Side-chain replacements in a nanobody against a GIY-YIG nuclease

The starting design was a 118-residue nanobody modelled against a GIY-YIG nuclease family protein from Chitinibacteraceae. All structures and binding outcomes here were computed, not measured.

Target sequence: MQPWFVYILQCRDGSLYTGVAVDVAKRFAAHQAGKGAKYTRAHPPESIALTLPCINRSVAQKIEYAIKQLSVQQKRCWIAGDLTQLAGRFAQNEKGIWLEPSPCLVFEDIPIVVVSDQL

Starting nanobody: EVQLQESGGGLVQAGGSLRLSCAASGSISKYNSLGWYRQAPGKQREVVAVIFINSFTSYVDSVKGRFTISRDNAKNTVYLQMNSLKPEDTAVYYCNVYRAGGGGEDEWGKGTLVTVSS

The predicted pose of the binder on its target:
Amino acid sequence: MQPWFVYILQCRDGSLYTGVAVDVAKRFAAHQAGKGAKYTRAHPPESIALTLPCINRSVAQKIEYAIKQLSVQQKRCWIAGDLTQLAGRFAQNEKGIWLEPSPCLVFEDIPIVVVSDQL
Amino acid sequence: EVQLQESGGGLVQAGGSLRLSCAASGSISKYNSLGWYRQAPGKQREVVAVIFINSFTSYVDSVKGRFTISRDNAKNTVYLQMNSLKPEDTAVYYCNVYRAGGGGEDEWGKGTLVTVSS
Repeated sequence: MQPWFVYILQCRDGSLYTGVAVDVAKRFAAHQAGKGAKYTRAHPPESIALTLPCINRSVAQKIEYAIKQLSVQQKRCWIAGDLTQLAGRFAQNEKGIWLEPSPCLVFEDIPIVVVSDQL
Repeated sequence: EVQLQESGGGLVQAGGSLRLSCAASGSISKYNSLGWYRQAPGKQREVVAVIFINSFTSYVDSVKGRFTISRDNAKNTVYLQMNSLKPEDTAVYYCNVYRAGGGGEDEWGKGTLVTVSS
């Protein structure tokens, strides 16, 4: 099975665009041709800043959603290789492909303690 | 700041082969995306091939099966093997690396000209 990828594009104006695809180069070319998304028609992409291989579309979409919740500064940290927040929520196999997150069972069998930073 | 130097371009007959090299002045092992782009006269620079940190690769449809991107982290070099060249492949080929940090460190080489004669 071919992996799915989460990708982040750097646009010419410095903005970042996040998406998912099976074929990142083909998707990038579609964005450059104005056939990718409304955002990238107004903000032409220049280069590929980050790709994350995922086991399937579902994982890629979950990670895409997580990236879209980040501040610009946090996105830059992930692009720089600091994926500790991602690794706290998702596992990787031996080839570095991102997998389905394990259900967090820490809170099921213990009293709820309000700790906002709990992973 | 990483400096990139492309080499290997030149004039070749259709059906021929060339191997492009992109030597980086620093380590490429921590870049998320390394790639080759090309720009024909009067056209927008387009992606050709990219190689990711996990050695996954992606190619634009027009070069699939003919071009192969690879990297040698020990030599800080990215390669593009170009086979079965066509006149439509004539362009200036640019190496690109993306190194995130403060301000986005998208680095481009100066380019190497590939001319494919019919």

Numbering runs sequentially along each chain, not by an antibody scheme. The binder used its framework and all three binding loops, CDR1 to CDR3. Framework Tyr37 and Val47 lay against target Phe28, while CDR2 Phe52 and Phe56 covered target Phe5. Binder Ser58 hydrogen-bonded to target Asp23, CDR1 Asn32 rested on target Leu50, and CDR3 Tyr98 reached target Gln10 and Ile79.

The first trial put glycine in place of binder Tyr98, and the target was predicted to find this a tighter partner. The tyrosine had hydrogen-bonded to target Gln10 and Arg76, whereas glycine only grazed target Ile48, Ala49 and Ile79. However, the backbones of binder Asn32 and Gly101 gained hydrogen bonds to target Thr51 and Arg76, respectively, so the loops may have settled more comfortably. This variant became the current lead.

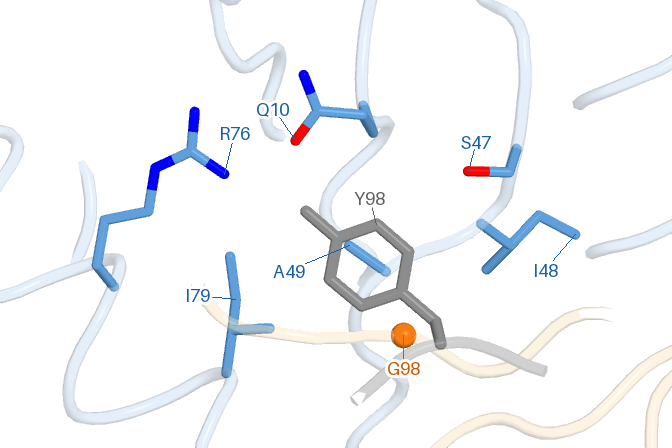
Glycine in place of Tyr98 near target Gln10, Arg76 and Ile79, with the old side chain gray, the new residue orange and target residues blue. Throughout, dashed lines are the polar contacts of just the one model drawn; the discussion ignores those that don't recur across predictions.

With aspartate in place of Ser58 and arginine in place of Gly102, the binder's predicted hold loosened greatly. Asp58 bonded to the target backbone but set a negative charge beside target Asp23, formerly the serine's partner. Arg102 found no lasting contact. Charge repulsion was a plausible cause, although neither replacement was tested alone.

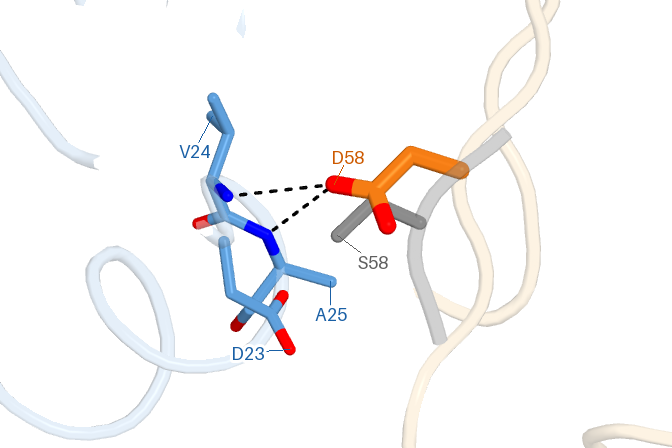
Aspartate in place of Ser58 beside target Asp23, Val24 and Ala25.

The next mutant carried glutamate in place of both Ser58 and Gly104; predicted binding was sharply diminished. In the current lead, Ser58 had bonded to target Asp23 and the Ala25 backbone, and the Gly104 backbone to target Glu46. Both new acids thus replaced residues facing acids, but the variant could not be placed reliably, leaving its contacts unknown.

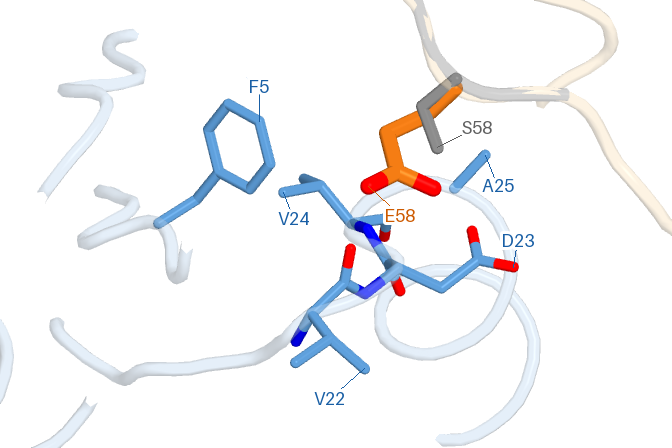
Glutamate in place of Ser58, overlaid on the earlier design's pose, near target Asp23, Val24 and Ala25.

Swapping in glutamate alone in place of Ser58 left a far weaker predicted binder, again without a dependable placement. This one replacement was therefore enough to do the damage, probably because a long, negative side chain suited the surroundings of target Asp23 poorly.

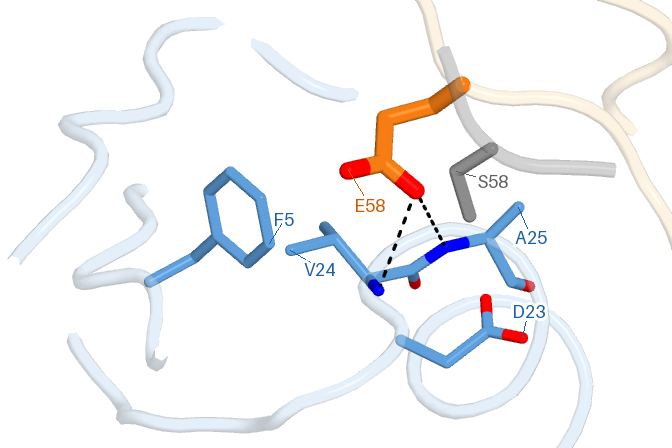
Glutamate in place of Ser58 with target Phe5, Asp23, Val24 and Ala25.

For the variant with glutamate in place of Gly102 and tyrosine in place of Gly103, computed affinity declined steeply. Both glycines had only skimmed the target. Tyr103 now leaned on target Gly14 and Glu102 brushed target Arg76, but the backbone bonds from binder Gly101 and Gly104 disappeared. Glycine allows unusual backbone angles, which this loop may have needed.

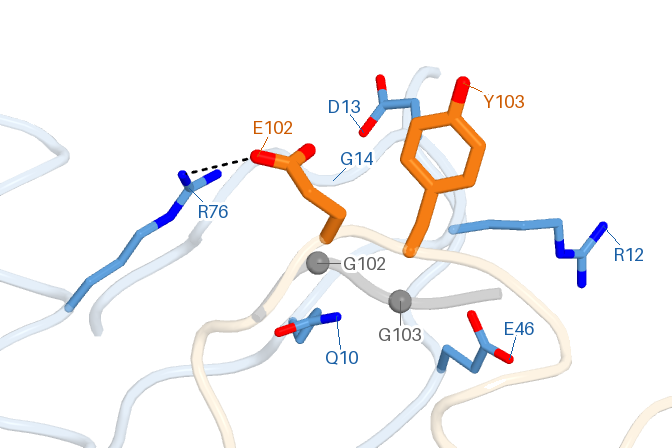
Glutamate in place of Gly102 and tyrosine in place of Gly103 near target Gly14, Glu46 and Arg76.

The variant with valine in place of Asn32 and leucine in place of Tyr59 was predicted to bind far worse. Val32 gave up the asparagine's contacts with target Leu50 and Thr51, and neighbouring binder Ser33 lost its bond to the backbone of target Ile48. Position 59 stayed marginal with either side chain, so the contacts pointed to CDR1 without proving it responsible.

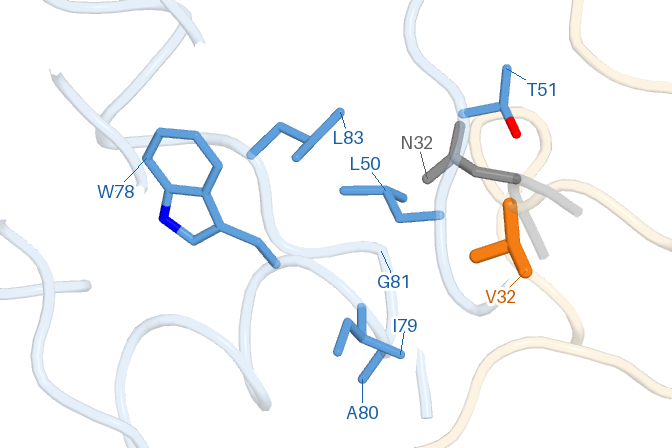
Valine in place of Asn32 near target Leu50, Thr51 and Ile79.

When the binder received leucine in place of Phe56 and glutamine in place of Gly98, the target was expected to find it a looser partner. Phe56 had spanned target Pro3, Phe5, Pro53 and Ile97, but leucine reached only the first two. Gln98 gained contact with target Ala49 and a bond to the Ile79 backbone. The lost aromatic coverage may have outweighed those additions.

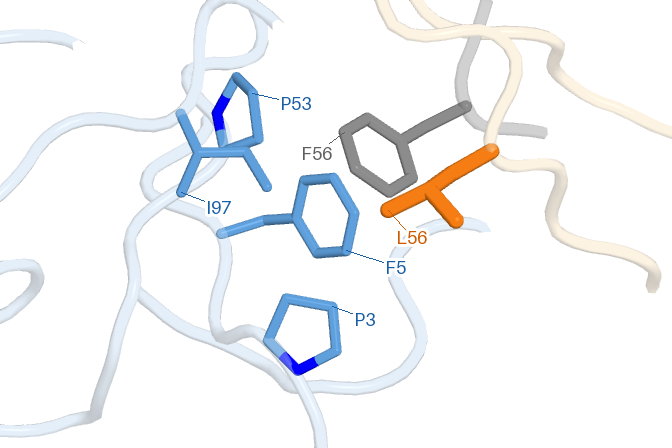
Leucine in place of Phe56 with target Pro3, Phe5, Pro53 and Ile97.

With glycine in place of Ser58 and serine in place of Gly104, the modelled hold loosened. Gly58 lacked the serine's bonds to target Asp23 and Ala25, and Ser104 did not keep the backbone bond to target Glu46. No charge was added here, which suggested that the hydrogen bonds themselves had value.

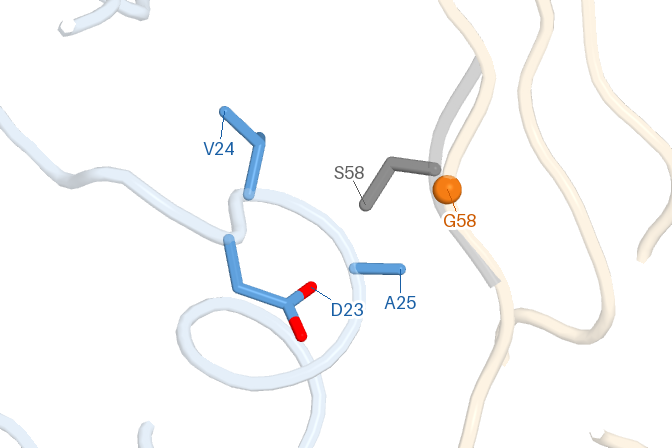
Glycine in place of Ser58 beside target Asp23, Val24 and Ala25.

Another mutant had tryptophan in place of Asn32 and serine in place of Gly102; computed binding was greatly diminished. Tryptophan kept contact with target Leu50 and added Leu52, Gly81 and Leu83, while Ser102 stayed peripheral. Meanwhile, binder Gly104 lost its bond to target Glu46, and binder Asp106 approached that same acid. These CDR3 changes may have cost more than the large ring gained.

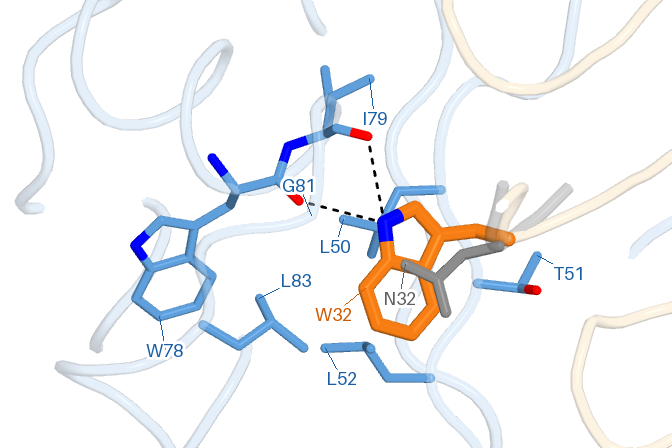
Tryptophan in place of Asn32 among target Leu50, Leu52, Gly81 and Leu83.

Swapping in histidine in place of Phe56 and leucine in place of Gly103 gave a much weaker predicted binder. The smaller, more polar histidine retained target Pro3 and Phe5 but let go of Pro53 and Ile97. Leu103 made only glancing contacts, and binder Gly101 lost its bond to target Arg76. Either replacement could have contributed.

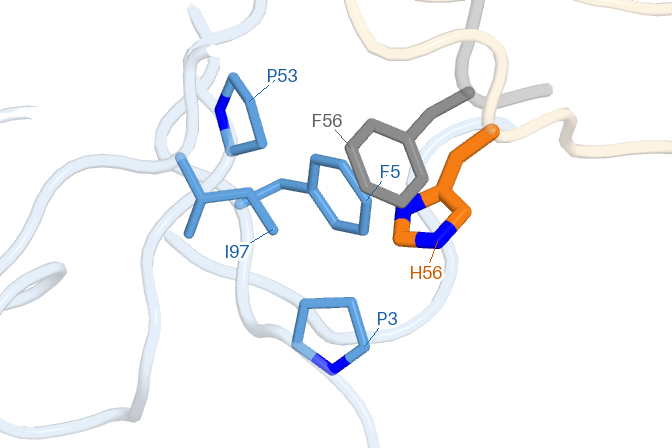
Histidine in place of Phe56 with target Pro3, Phe5, Pro53 and Ile97.

For the variant with tyrosine in place of Gly98 and leucine in place of Glu105, predicted affinity improved. The restored tyrosine covered target Ile48, Ala49 and Ile79 and hydrogen-bonded to Gln10 and Ser47. Glu105 had lacked a stable partner and leucine merely brushed target Arg76, but the backbones of binder Gly101 and Gly104 now bonded to target Ala80 and Arg76, respectively. Since removing tyrosine had helped earlier, Leu105 probably changed how the loop accommodated it. Both replacements entered the current lead.

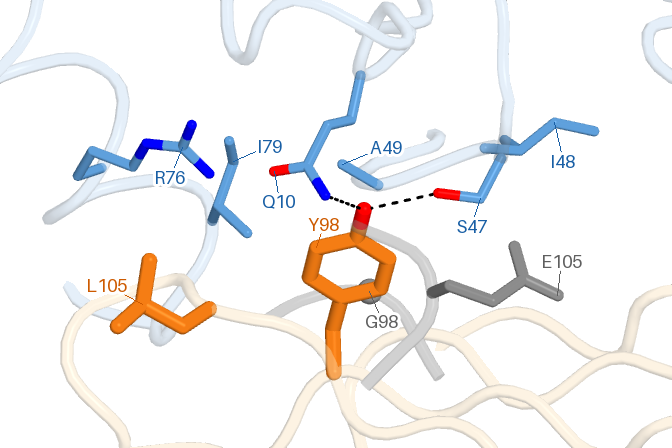
Tyrosine in place of Gly98 and leucine in place of Glu105 near target Gln10, Ser47, Arg76 and Ile79.

The variant with arginine in place of Lys30 and serine in place of Ala100 was predicted to bind better. Unlike the lysine, Arg30 reached target Gln92 and Gly96, though only faintly, and Ser100 grazed target Ala80 as alanine had. The benefit may have been indirect, since binder Tyr31 now lay against target Leu83 and bonded to Gln92, while binder Ser33 met target Ala49. The pair was carried forward in the current lead.

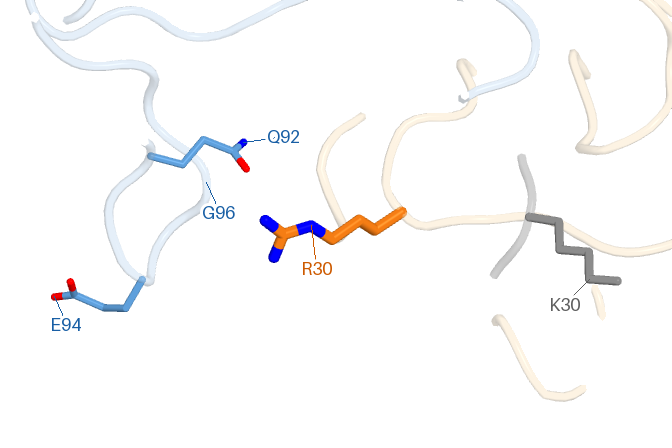
Arginine in place of Lys30, with the old binder overlaid on the new pose, near target Gln92, Glu94 and Gly96.

When the binder received phenylalanine in place of Tyr98 and glutamate in place of Gly104, the target was predicted to find it a far looser partner. No trustworthy arrangement emerged, so new contacts could not explain the result. Phenylalanine lacked the hydroxyl for bonding to target Gln10 and Ser47, and glutamate may have disturbed the backbone that had bonded to target Arg76.

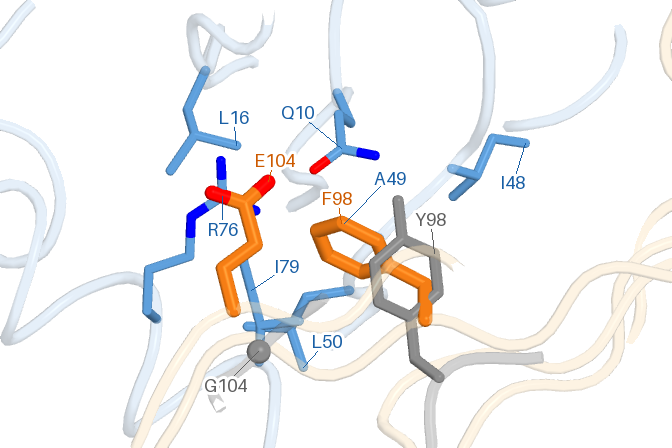
Phenylalanine in place of Tyr98 and glutamate in place of Gly104, overlaid on the earlier design's pose, near target Gln10, Arg76 and Ile79.

With isoleucine in place of Val50 and asparagine in place of Tyr98, the computed hold loosened greatly. Ile50 met target Ile48 just as valine had. Asn98 kept the bonds to target Gln10 and Ser47 but no longer pressed against Gln10 or Ile79, and the binder shifted. Keeping those hydrogen bonds was apparently not enough.

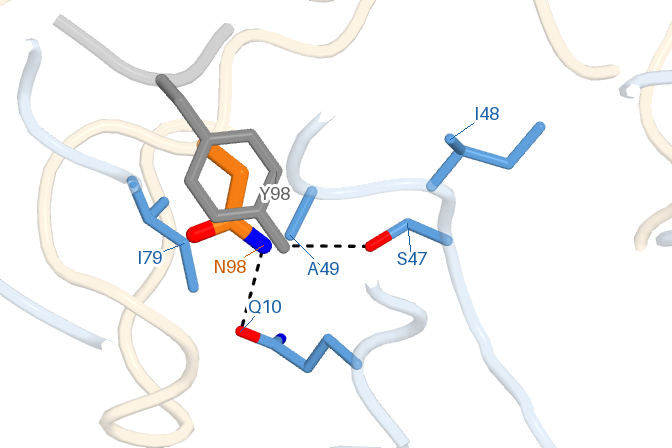
Asparagine in place of Tyr98 near target Gln10, Ser47, Ala49 and Ile79.

A single mutant carried asparagine in place of Tyr98; predicted binding was again sharply diminished. Here asparagine touched target Ala49 and Ile79 but made neither of the tyrosine's hydrogen bonds. The binder moved, and its Tyr31 lost target Leu83 and Gln92. Asparagine thus sufficed for a large loss, perhaps because the tyrosine helped to orient the current lead.

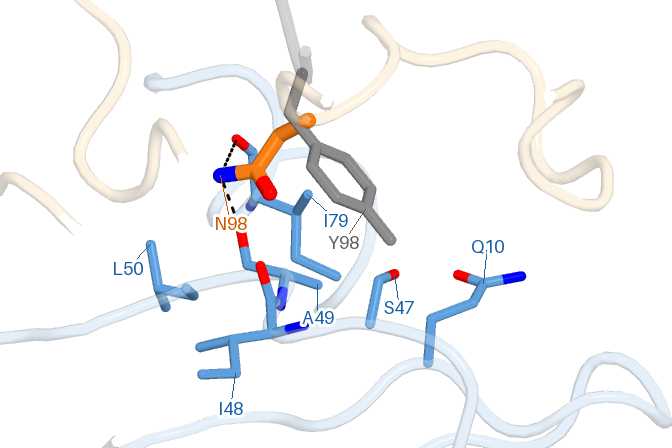
Asparagine in place of Tyr98 with target Gln10, Ser47, Ala49, Leu50 and Ile79.

Swapping in arginine in place of Ser29 and leucine in place of Phe56 left a weaker predicted binder. Ser29 had skimmed target Gly81, and arginine found no consistent partner. Leu56 kept target Phe5 and Pro53 but lost Ile97, as in every trial that replaced Phe56. Binder Tyr31 also lost its contacts with target Leu83 and Gln92, so the cause could have lain in either loop.

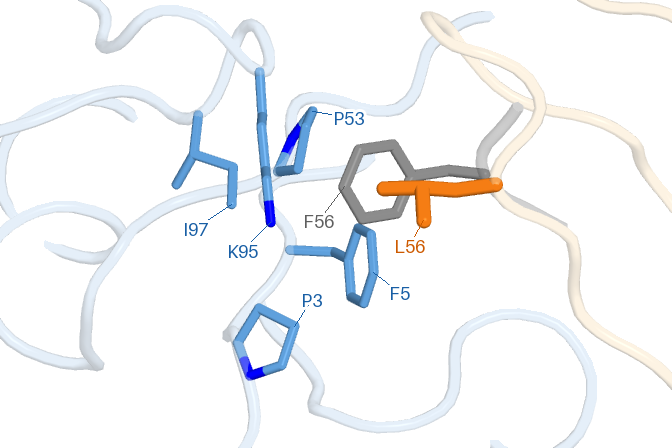
Leucine in place of Phe56 near target Phe5, Pro53 and Ile97.

For the variant with histidine in place of Tyr31 and serine in place of Ile53, modelled affinity declined steeply. Histidine traded the tyrosine's contacts with target Leu83 and Gln92 for a light touch on Leu50, possibly through shorter reach. Ser53 still met target Pro53, as isoleucine had. Binder Asn32 and Tyr98 also lost bonds to target Ala80 and Gln10, respectively, suggesting a wider disturbance.

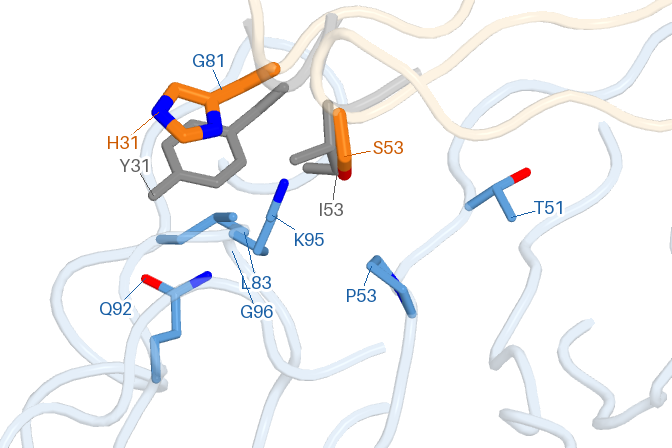
Histidine in place of Tyr31 and serine in place of Ile53 near target Pro53, Leu83 and Gln92.

The best design overall came from the twelfth trial. It carried arginine in place of Lys30, serine in place of Ala100 and leucine in place of Glu105, with Tyr98 restored. Its interface was confidently modelled, and it was predicted to bind far better than the start.

Final nanobody: EVQLQESGGGLVQAGGSLRLSCAASGSISRYNSLGWYRQAPGKQREVVAVIFINSFTSYVDSVKGRFTISRDNAKNTVYLQMNSLKPEDTAVYYCNVYRSGGGGLDEWGKGTLVTVSS

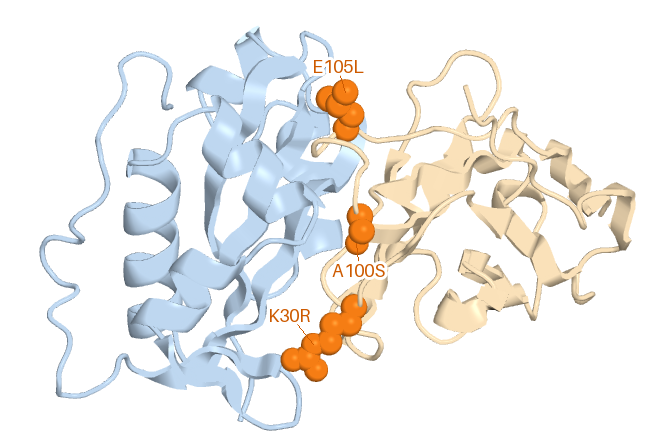
The whole final complex, with the target pale blue, the binder pale orange and side chains that differ from the start as orange spheres.

Against this target, the predictions favored aromatic side chains at three binder positions: phenylalanine at 56 across target Phe5, Pro53 and Ile97, tyrosine at 31 reaching target Leu83 and Gln92, and, alongside Leu105, tyrosine at 98 to cover target Ala49 and Ile79 while bonding to Gln10 and Ser47. Position 58 was best served by serine, a small, neutral hydrogen-bond donor beside target Asp23. Binder Tyr37, Val47 and Phe52 supplied further packing, and Asp61 and Lys64 formed salt bridges with target Lys26 and Asp23, though none of these was varied.

The predictions disfavored an acid at binder position 58 and asparagine at 98. On the weaker evidence of paired replacements, they also disfavored smaller residues at 31 or 56, hydrophobic ones at 32, and side chains added to the glycines at 102 to 104. The lasting replacements all lay at the edge of the interface, where they seemed to help their neighbours engage the target.